The target was a bacterial metallo-endopeptidase of the ImmA/IrrE family. Its binding site was a patch of helices and loops that offered hydrophobic side chains, some polar groups and accessible backbone.

Target sequence: MPELQTLDPVAETIITFLHKIGLTVRYTALDDTTFLPGLHLEPGGLVVDPEKLKYPGDLLHEAGHLAVMTPERRSSTGQKAGDDLGDEIGAQCWSYAAAMHLRLPPQVVFHLDGYKGAADALIGNYSSGTIGVPLLQWMGLTLDTQRAAAEGKAPYPVMQRWLRQE

Starting minibinder, 70 residues: MTIPELEALIAYDNRQIANRIRRILDVNENGDFNDDGTPKLIIRLMEELVDFQWQRGEARIALKAALRAQ

Co-folded model of the target and the binder:
């Protein structure tokens, strides 16, 4: 396999992580019709054009959609995540945690070009350690402060599981 | 929109944002997560929160542009 020499080093870091958690990443040339530059979904993974990928953090956002899907939905998803807003909230909360795990600035995910004037507010939501966390906890992915203490574990943004199982 | 209209919209969004944050924190503390309605309520409140944050962000950008044009 050719090396990822044309990818941003941040994108390479993210893709290595996605492989480790069990998502696939496939490389191919994409035209300019994709909703996100150089990227779309497929069942169980991402399709990336290394020449056209503009925002490495989009990899985490789209992976977040896959991560919060049930396994059934993840195995049957199309090129775009659906318009289910619960999936969007889960993806945002998940992608913030992934950025922290990878030691990336949250602006990598919540970038100004994609989020405009909302970027700082969204970062504030998830950096609070409370907003959005009950949704991911309900999905079995993380623990709030109380539950983590009771179980002797680290709370969000530390994740107990990266992919929703049920 | 005029400058006063943008300022009023931002003030409205701030109140709605604060309202949603308070209600989310209440559900976090007091909600019954064995009830399927609890995660649905959280999703709804978070969606509204994010919508108002987007609207406020757009209004703030427009306000800055309008002030520069004076």
């Amino acid at each position: 396999m050719p090396e990822l020499q044309t990818l941003d080093p941040v994108a390479e870091t993210i893709i290595t992580f996605l492989h480790k958690i069990g998502l696939t990443v496939r490389y191919t040339a994409l035209d300019d019709t994709t909703f996100l530059p150089g990227l779309h979904l497929e069942p169980g993974g991402l399709v990336v054009d290394p020449e056209k990928l503009k925002y490495p953090g989009d990899l985490l956002h789209e992976a977040g959609h896959l991560a919060v899907m049930t396994p059934e939905r993840r195995s049957s998803t199309g090129q775009k995540a659906g318009d289910d807003l619960g999936d969007e909230i889960g993806a945002q909360c998940w992608s913030y945690a992934a950025a922290m795990h990878l030691r990336l600035p949250p602006q990598v995910v919540f970038h100004l070009d994609g989020y405009k004037g909302a970027a700082d507010a969204l970062i504030g939501n998830y950096s609070s350690g409370t907003i959005g966390v009950p949704l991911l906890q309900w999905m079995g992915l993380t623990l709030d402060t109380q539950r983590a203490a009771a179980e002797g574990k680290a709370p969000y943004p530390v994740m107990q599981r990266w992919l929703r199982q049920e | 929109m005029t400058i006063p209209e943008l300022e009023a919209l931002i003030a409205y969004d701030n109140r709605q944002i604060a309202n949603r944050i308070r209600r989310i924190l209440d559900v976090n503390e007091n909600g019954d997560f064995n009830d399927d309605g609890t995660p649905k309520l959280i999703i709804r409140l978070m969606e509204e929160l994010v919508d108002f944050q987007w609207q406020r962000g757009e209004a703030r950008i427009a306000l800055k542009a309008a002030l520069r044009a004076q």

The binder's second helix made most of the starting interface, running from target Trp138 and Pro134, past Ile131 and Asn125, to Tyr115 and Ala118. Its first helix added contacts around target Thr130 and Ile131. All structures and outcomes here were computed, and none was measured in a laboratory.

## Design 1: R56G

The binder bearing R56G was predicted to stick to the target far worse than the starting design. Arg56, on the second helix, had only grazed target Ala121, yet with glycine there the binder had no reliable placement. So faint a contact hardly explained the loss, although glycine may have destabilized the helix.

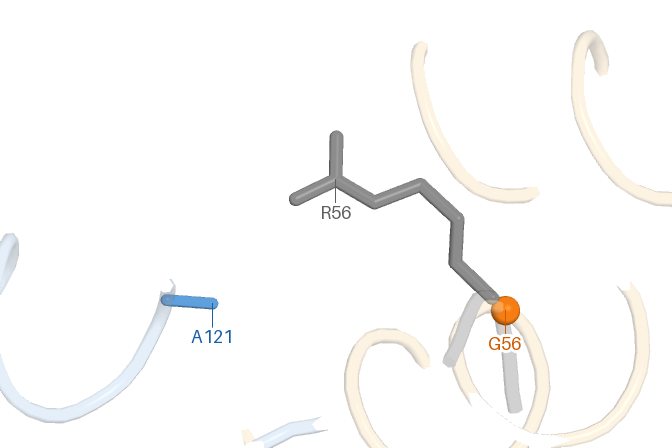
R56G laid onto the earlier pose near target Ala121, with the old side chain in gray, the new residue in orange and the target in blue. Throughout, dashed lines are the polar contacts of just the one model drawn; the description keeps to bonds found in a majority of the models.

## Design 2: Q53L

Much weaker binding was computed for Q53L. Binder Gln53, also on the second helix, had rested against target Ala121 and hydrogen-bonded to Asn125. Leucine is similar in size but cannot make that bond, which may be why no dependable complex emerged.

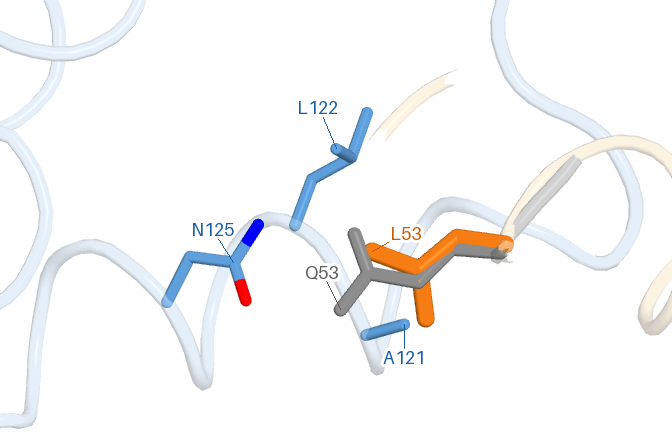
Q53L laid onto the earlier pose, with target Ala121, Leu122 and Asn125.

## Design 3: R56W

For the R56W variant, the predicted strength of binding shrank sharply, and the binding position became uncertain. Both a tiny and a bulky replacement had now fared badly. This suggested that arginine supplied something beyond its light touch on target Ala121, perhaps charge or helix stability.

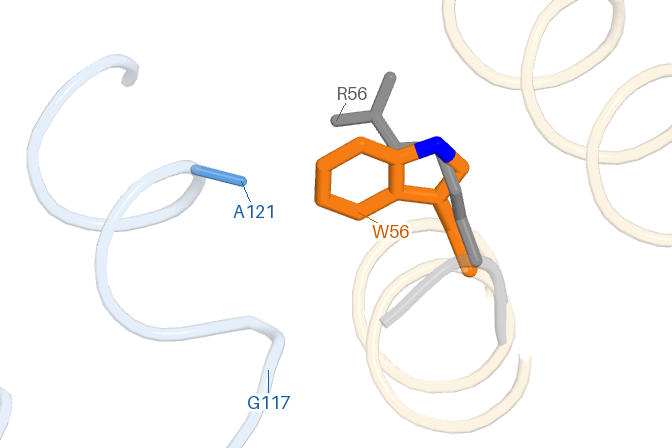
R56W beside target Gly117 and Ala121.

## Design 4: P39V

The P39V variant's modelled grip on the target was tighter than before, and it became the current lead. At the start of the second helix, valine lay against target Trp138 as proline had. Further along, binder Met46 gained contact with target Leu135, and binder Leu49 with target Ile131. Replacing the rigid proline may have let the helix settle differently.

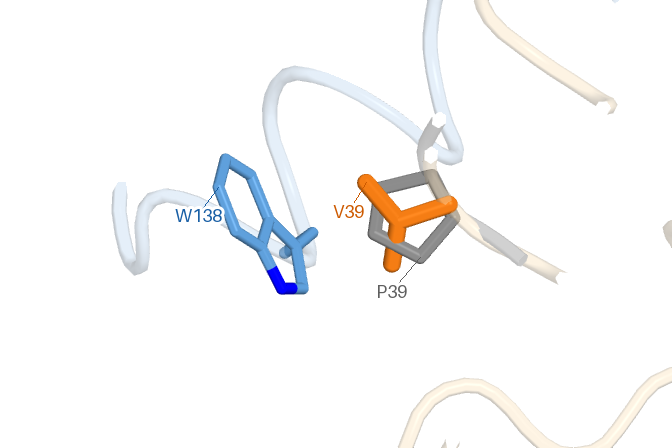
P39V beside target Trp138.

## Design 5: Q53Y

With Q53Y, predicted binding was greatly weakened relative to the current lead. Glutamine's contacts with target Ala121 and Asn125 gave way to an unresolved interface. Tyrosine can form hydrogen bonds, but its rigid ring probably could not put the hydroxyl where the amide had been.

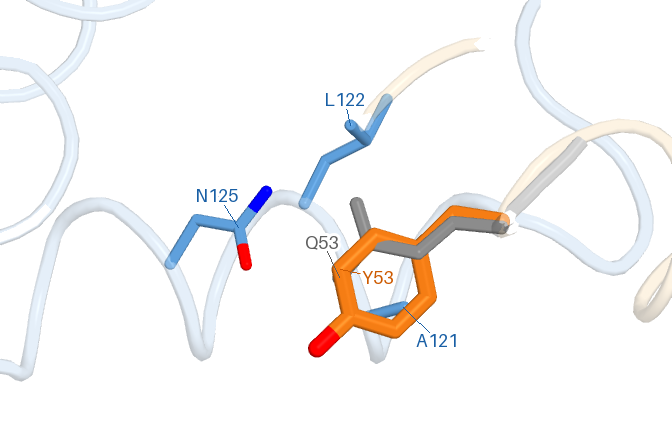
Q53Y laid onto the earlier pose, with target Ala121, Leu122 and Asn125.

## Design 6: Q53K

The binder bearing Q53K was expected to stick far worse than the current lead, and it could not be placed with confidence. Lysine is flexible and polar, but its charged amine apparently could not stand in for the neutral amide beside target Ala121 and Asn125.

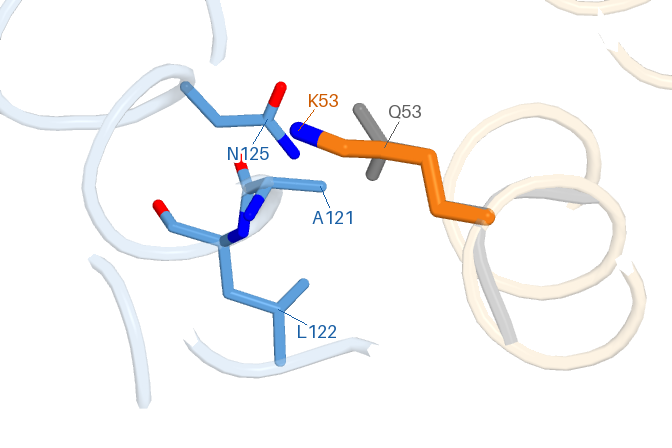
Q53K laid onto the earlier pose, with target Ala121, Leu122 and Asn125.

## Design 7: L49Y

Much weaker binding was computed for L49Y. Leu49, midway along the second helix, had made a hydrophobic contact with target Ile131, whereas the variant had no convincing bound arrangement. The larger, more polar tyrosine may not have fitted that space.

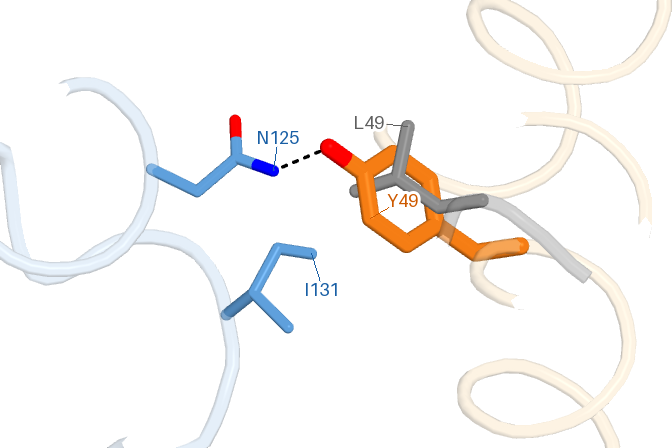
L49Y beside target Asn125 and Ile131.

## Design 8: W54M

For the W54M variant, the predicted strength of binding grew, and the swap joined P39V in the current lead. On the second helix, methionine kept tryptophan's contacts with target Tyr115 and Ala118, while binder Leu49 lost touch with target Ile131. The contacts did not explain the gain, though a flexible hydrophobic chain may have suited this surface better than a broad ring.

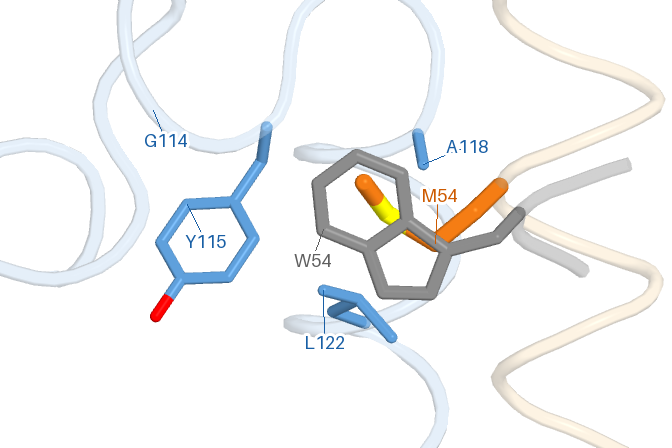
W54M among target Gly114, Tyr115, Ala118 and Leu122.

## Design 9: G57T

The G57T variant's modelled grip was far looser than that of the current lead. Gly57, on the second helix, had just brushed target Gly117 and Ala118, and threonine left the binder without a clear seat. Its branched side chain may have crowded this close approach.

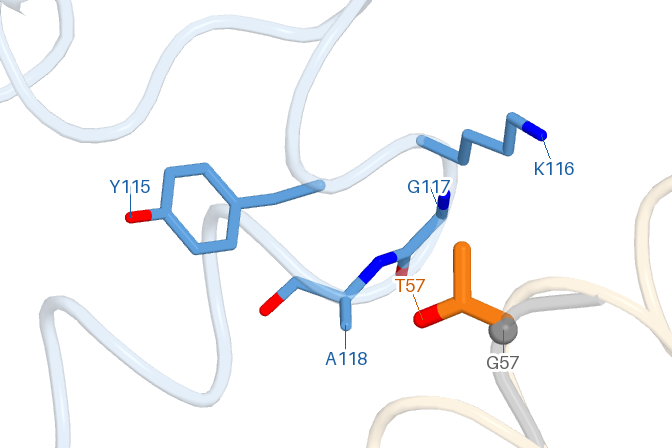
G57T laid onto the earlier pose, with target Tyr115 through Ala118.

## Design 10: I42Y

With I42Y, predicted binding was greatly improved, and the swap was carried into the current lead. Ile42, early in the second helix, had by this stage no stable contact with the target. Tyrosine lay against target Gly132 and Pro134 and hydrogen-bonded to the Gly132 backbone.

Elsewhere, binder Ile21 and Ile61 gained contacts with target Ile131 and Gly117 respectively, while binder Met46 lost target Leu135. Aromatic rings sit well against proline, and pairing that fit with a hydrogen bond plausibly anchored the helix.

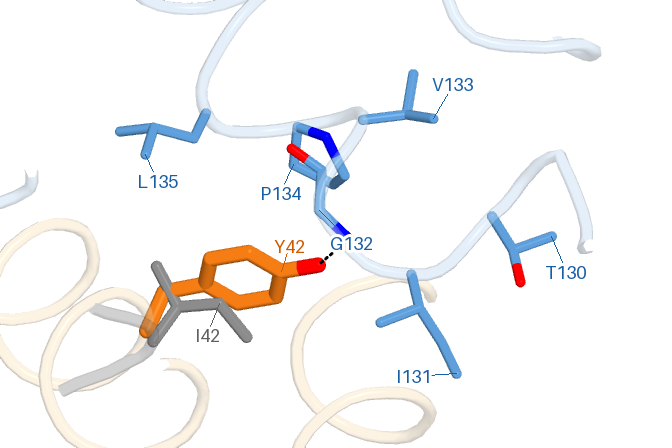
I42Y beside target Thr130 through Leu135, including Gly132 and Pro134.

## Design 11: I24Y

The binder bearing I24Y was predicted to stick far worse than the current lead. Ile24, on the first helix, had touched target Ile131. Tyrosine contacted both Thr130 and Ile131 and hydrogen-bonded to their backbone, and binder Glu47 gained a bond to the backbone of target Gly86.

However, binder Ile21 lost target Ile131, and binder Asn28 lost both its bond to target Thr130 and its contact with Pro134. The displaced interactions were apparently worth more than the new ones.

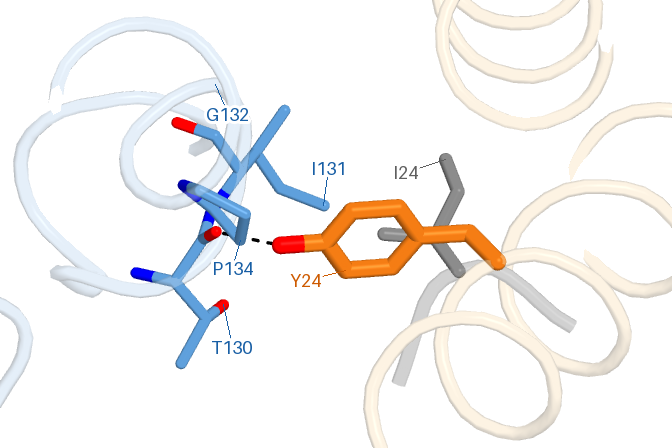
I24Y beside target Thr130, Ile131, Gly132 and Pro134.

## Design 12: Q53F

Weaker binding was computed for Q53F. Phenylalanine lay against target Ala121, Leu122 and Asn125 but gave up glutamine's hydrogen bond, and binder Ile61 lost target Gly117. Extra packing seemingly did not repay the missing bond. The drop was smaller than for the other swaps here, but those had been made on earlier leads.

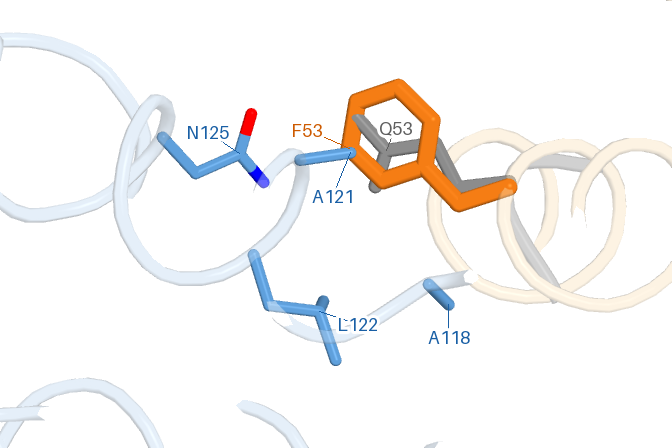
Q53F among target Ala118, Ala121, Leu122 and Asn125.

## Design 13: V50N

For the V50N variant, the predicted strength of binding persisted at about the same level, and the swap was not kept. Val50, on the second helix, had touched target Ile89 and Leu122. Asparagine retained Ile89 and traded Leu122 for a hydrogen bond to target Gln92, apparently an even exchange.

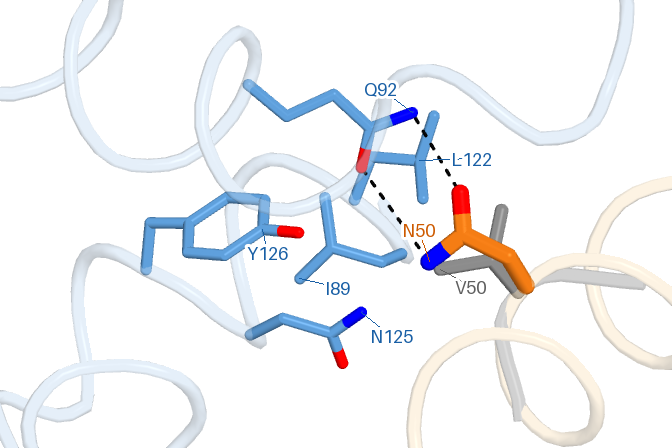
V50N among target Ile89, Gln92 and Leu122.

## Design 14: E58W

The E58W variant's modelled grip was about as tight as before, so the current lead stood. Glu58, late in the second helix, had formed a salt bridge with target Lys116, whereas tryptophan found no lasting partner. The bridge probably contributed little, as is common when water competes for the charges.

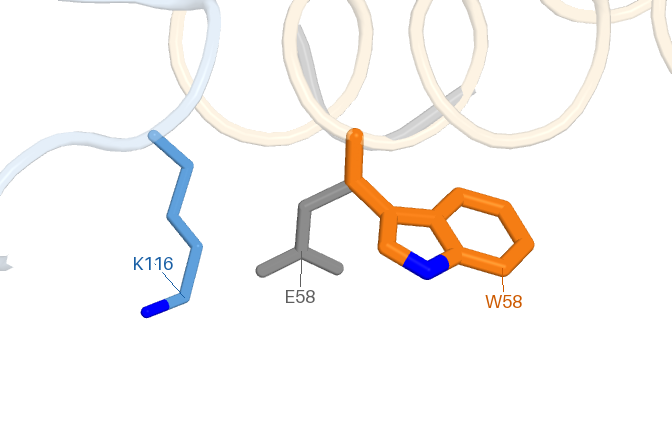
E58W beside target Lys116.

## Design 15: E47L

With E47L, predicted binding was essentially unchanged, and the current lead kept its glutamate. From the second helix, leucine preserved the contact with target Ile89 and added Leu85. The backbone of binder Phe33 gained a hydrogen bond to target Trp138, but binder Val50 lost target Ile89. These shifts may have cancelled out.

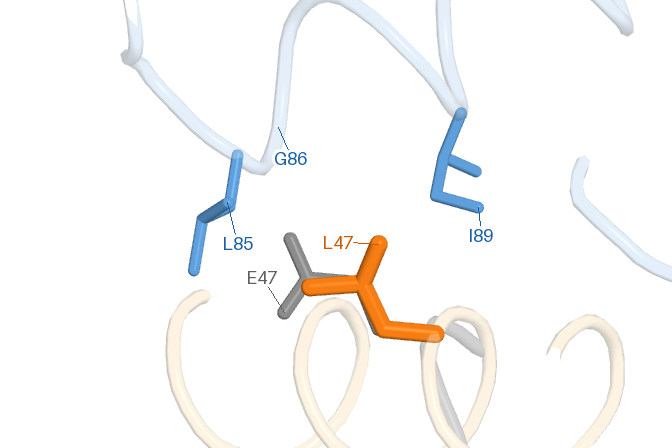
E47L beside target Leu85, Gly86 and Ile89.

## Design 16: I43W

The binder bearing I43W was expected to stick about as well as the current lead, and was not carried forward. Ile43, on the second helix, had touched target Leu85, Gly86 and Leu135. Tryptophan gave up Leu85, added Ile89, Trp138 and Met139, and hydrogen-bonded to the Gly86 backbone. Binder Glu47 shifted from target Ile89 to Leu85 and also bonded to that backbone. The contacts did not explain why this wider footprint brought no gain.

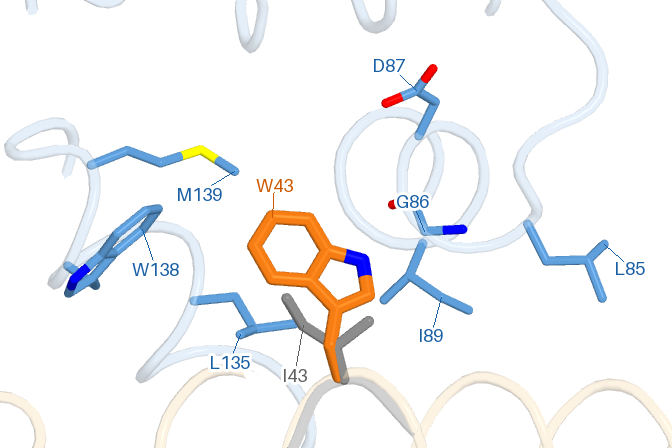
I43W among target Leu85, Gly86, Ile89, Leu135, Trp138 and Met139.

## Design 17: Y42D

Much weaker binding was computed for Y42D, with no trustworthy placement of the binder. Short, charged aspartate probably could neither cover target Pro134 nor reach the Gly132 backbone as tyrosine had.

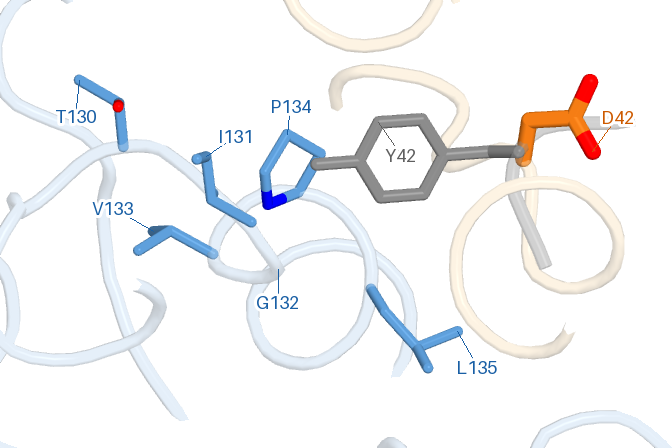
Y42D laid onto the earlier pose, with target Thr130 through Leu135.

## Design 18: I24W

For the I24W variant, the predicted strength of binding fell steeply. Tryptophan touched target Thr130 as well as Ile131, and binder Glu47 bonded to the backbone of target Gly86. Yet binder Ile21 and Asn28 lost the same contacts as with I24Y, suggesting that a large ring here pushed the first helix out of position.

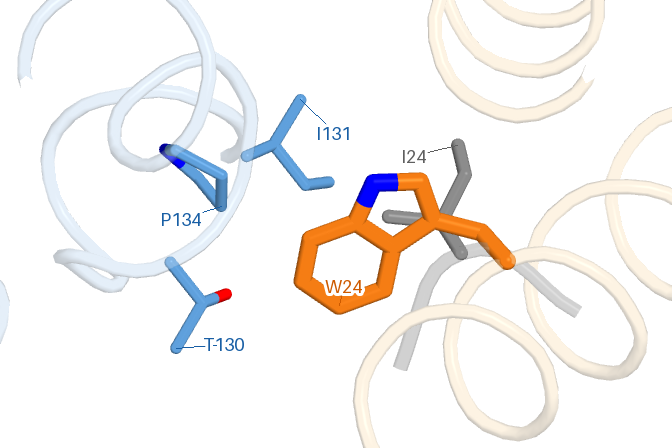
I24W beside target Thr130, Ile131 and Pro134.

## What the predictions favored

The best of the series was design 10, P39V+I42Y+W54M. It was predicted to bind far better than the start, with a confidently modelled interface.

Final sequence: MTIPELEALIAYDNRQIANRIRRILDVNENGDFNDDGTVKLYIRLMEELVDFQMQRGEARIALKAALRAQ

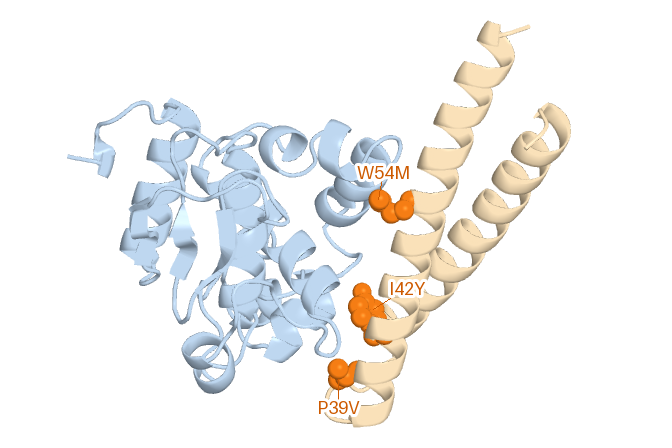
The whole final complex, with the target in pale blue, the binder in pale orange and the side chains that differ from the start as orange spheres.

On the binder's second helix, the predictions favored tyrosine at 42 against target Gly132 and Pro134, and glutamine's neutral amide at 53 for target Asn125. They preferred valine to proline at 39, beside target Trp138, and flexible methionine to tryptophan at 54, beside target Tyr115. Binder Met46, never varied, supplied central hydrophobic contacts. On the first helix, isoleucine at 24 appeared to leave Ile21 and Asn28 room to meet the target around Thr130 and Ile131.

Binder positions 43, 47, 50 and 58 each tolerated the one swap tried, without benefit. The predictions argued against large rings at 24, tyrosine at 49, aspartate at 42, threonine in place of Gly57, and every tested replacement of Gln53 or Arg56.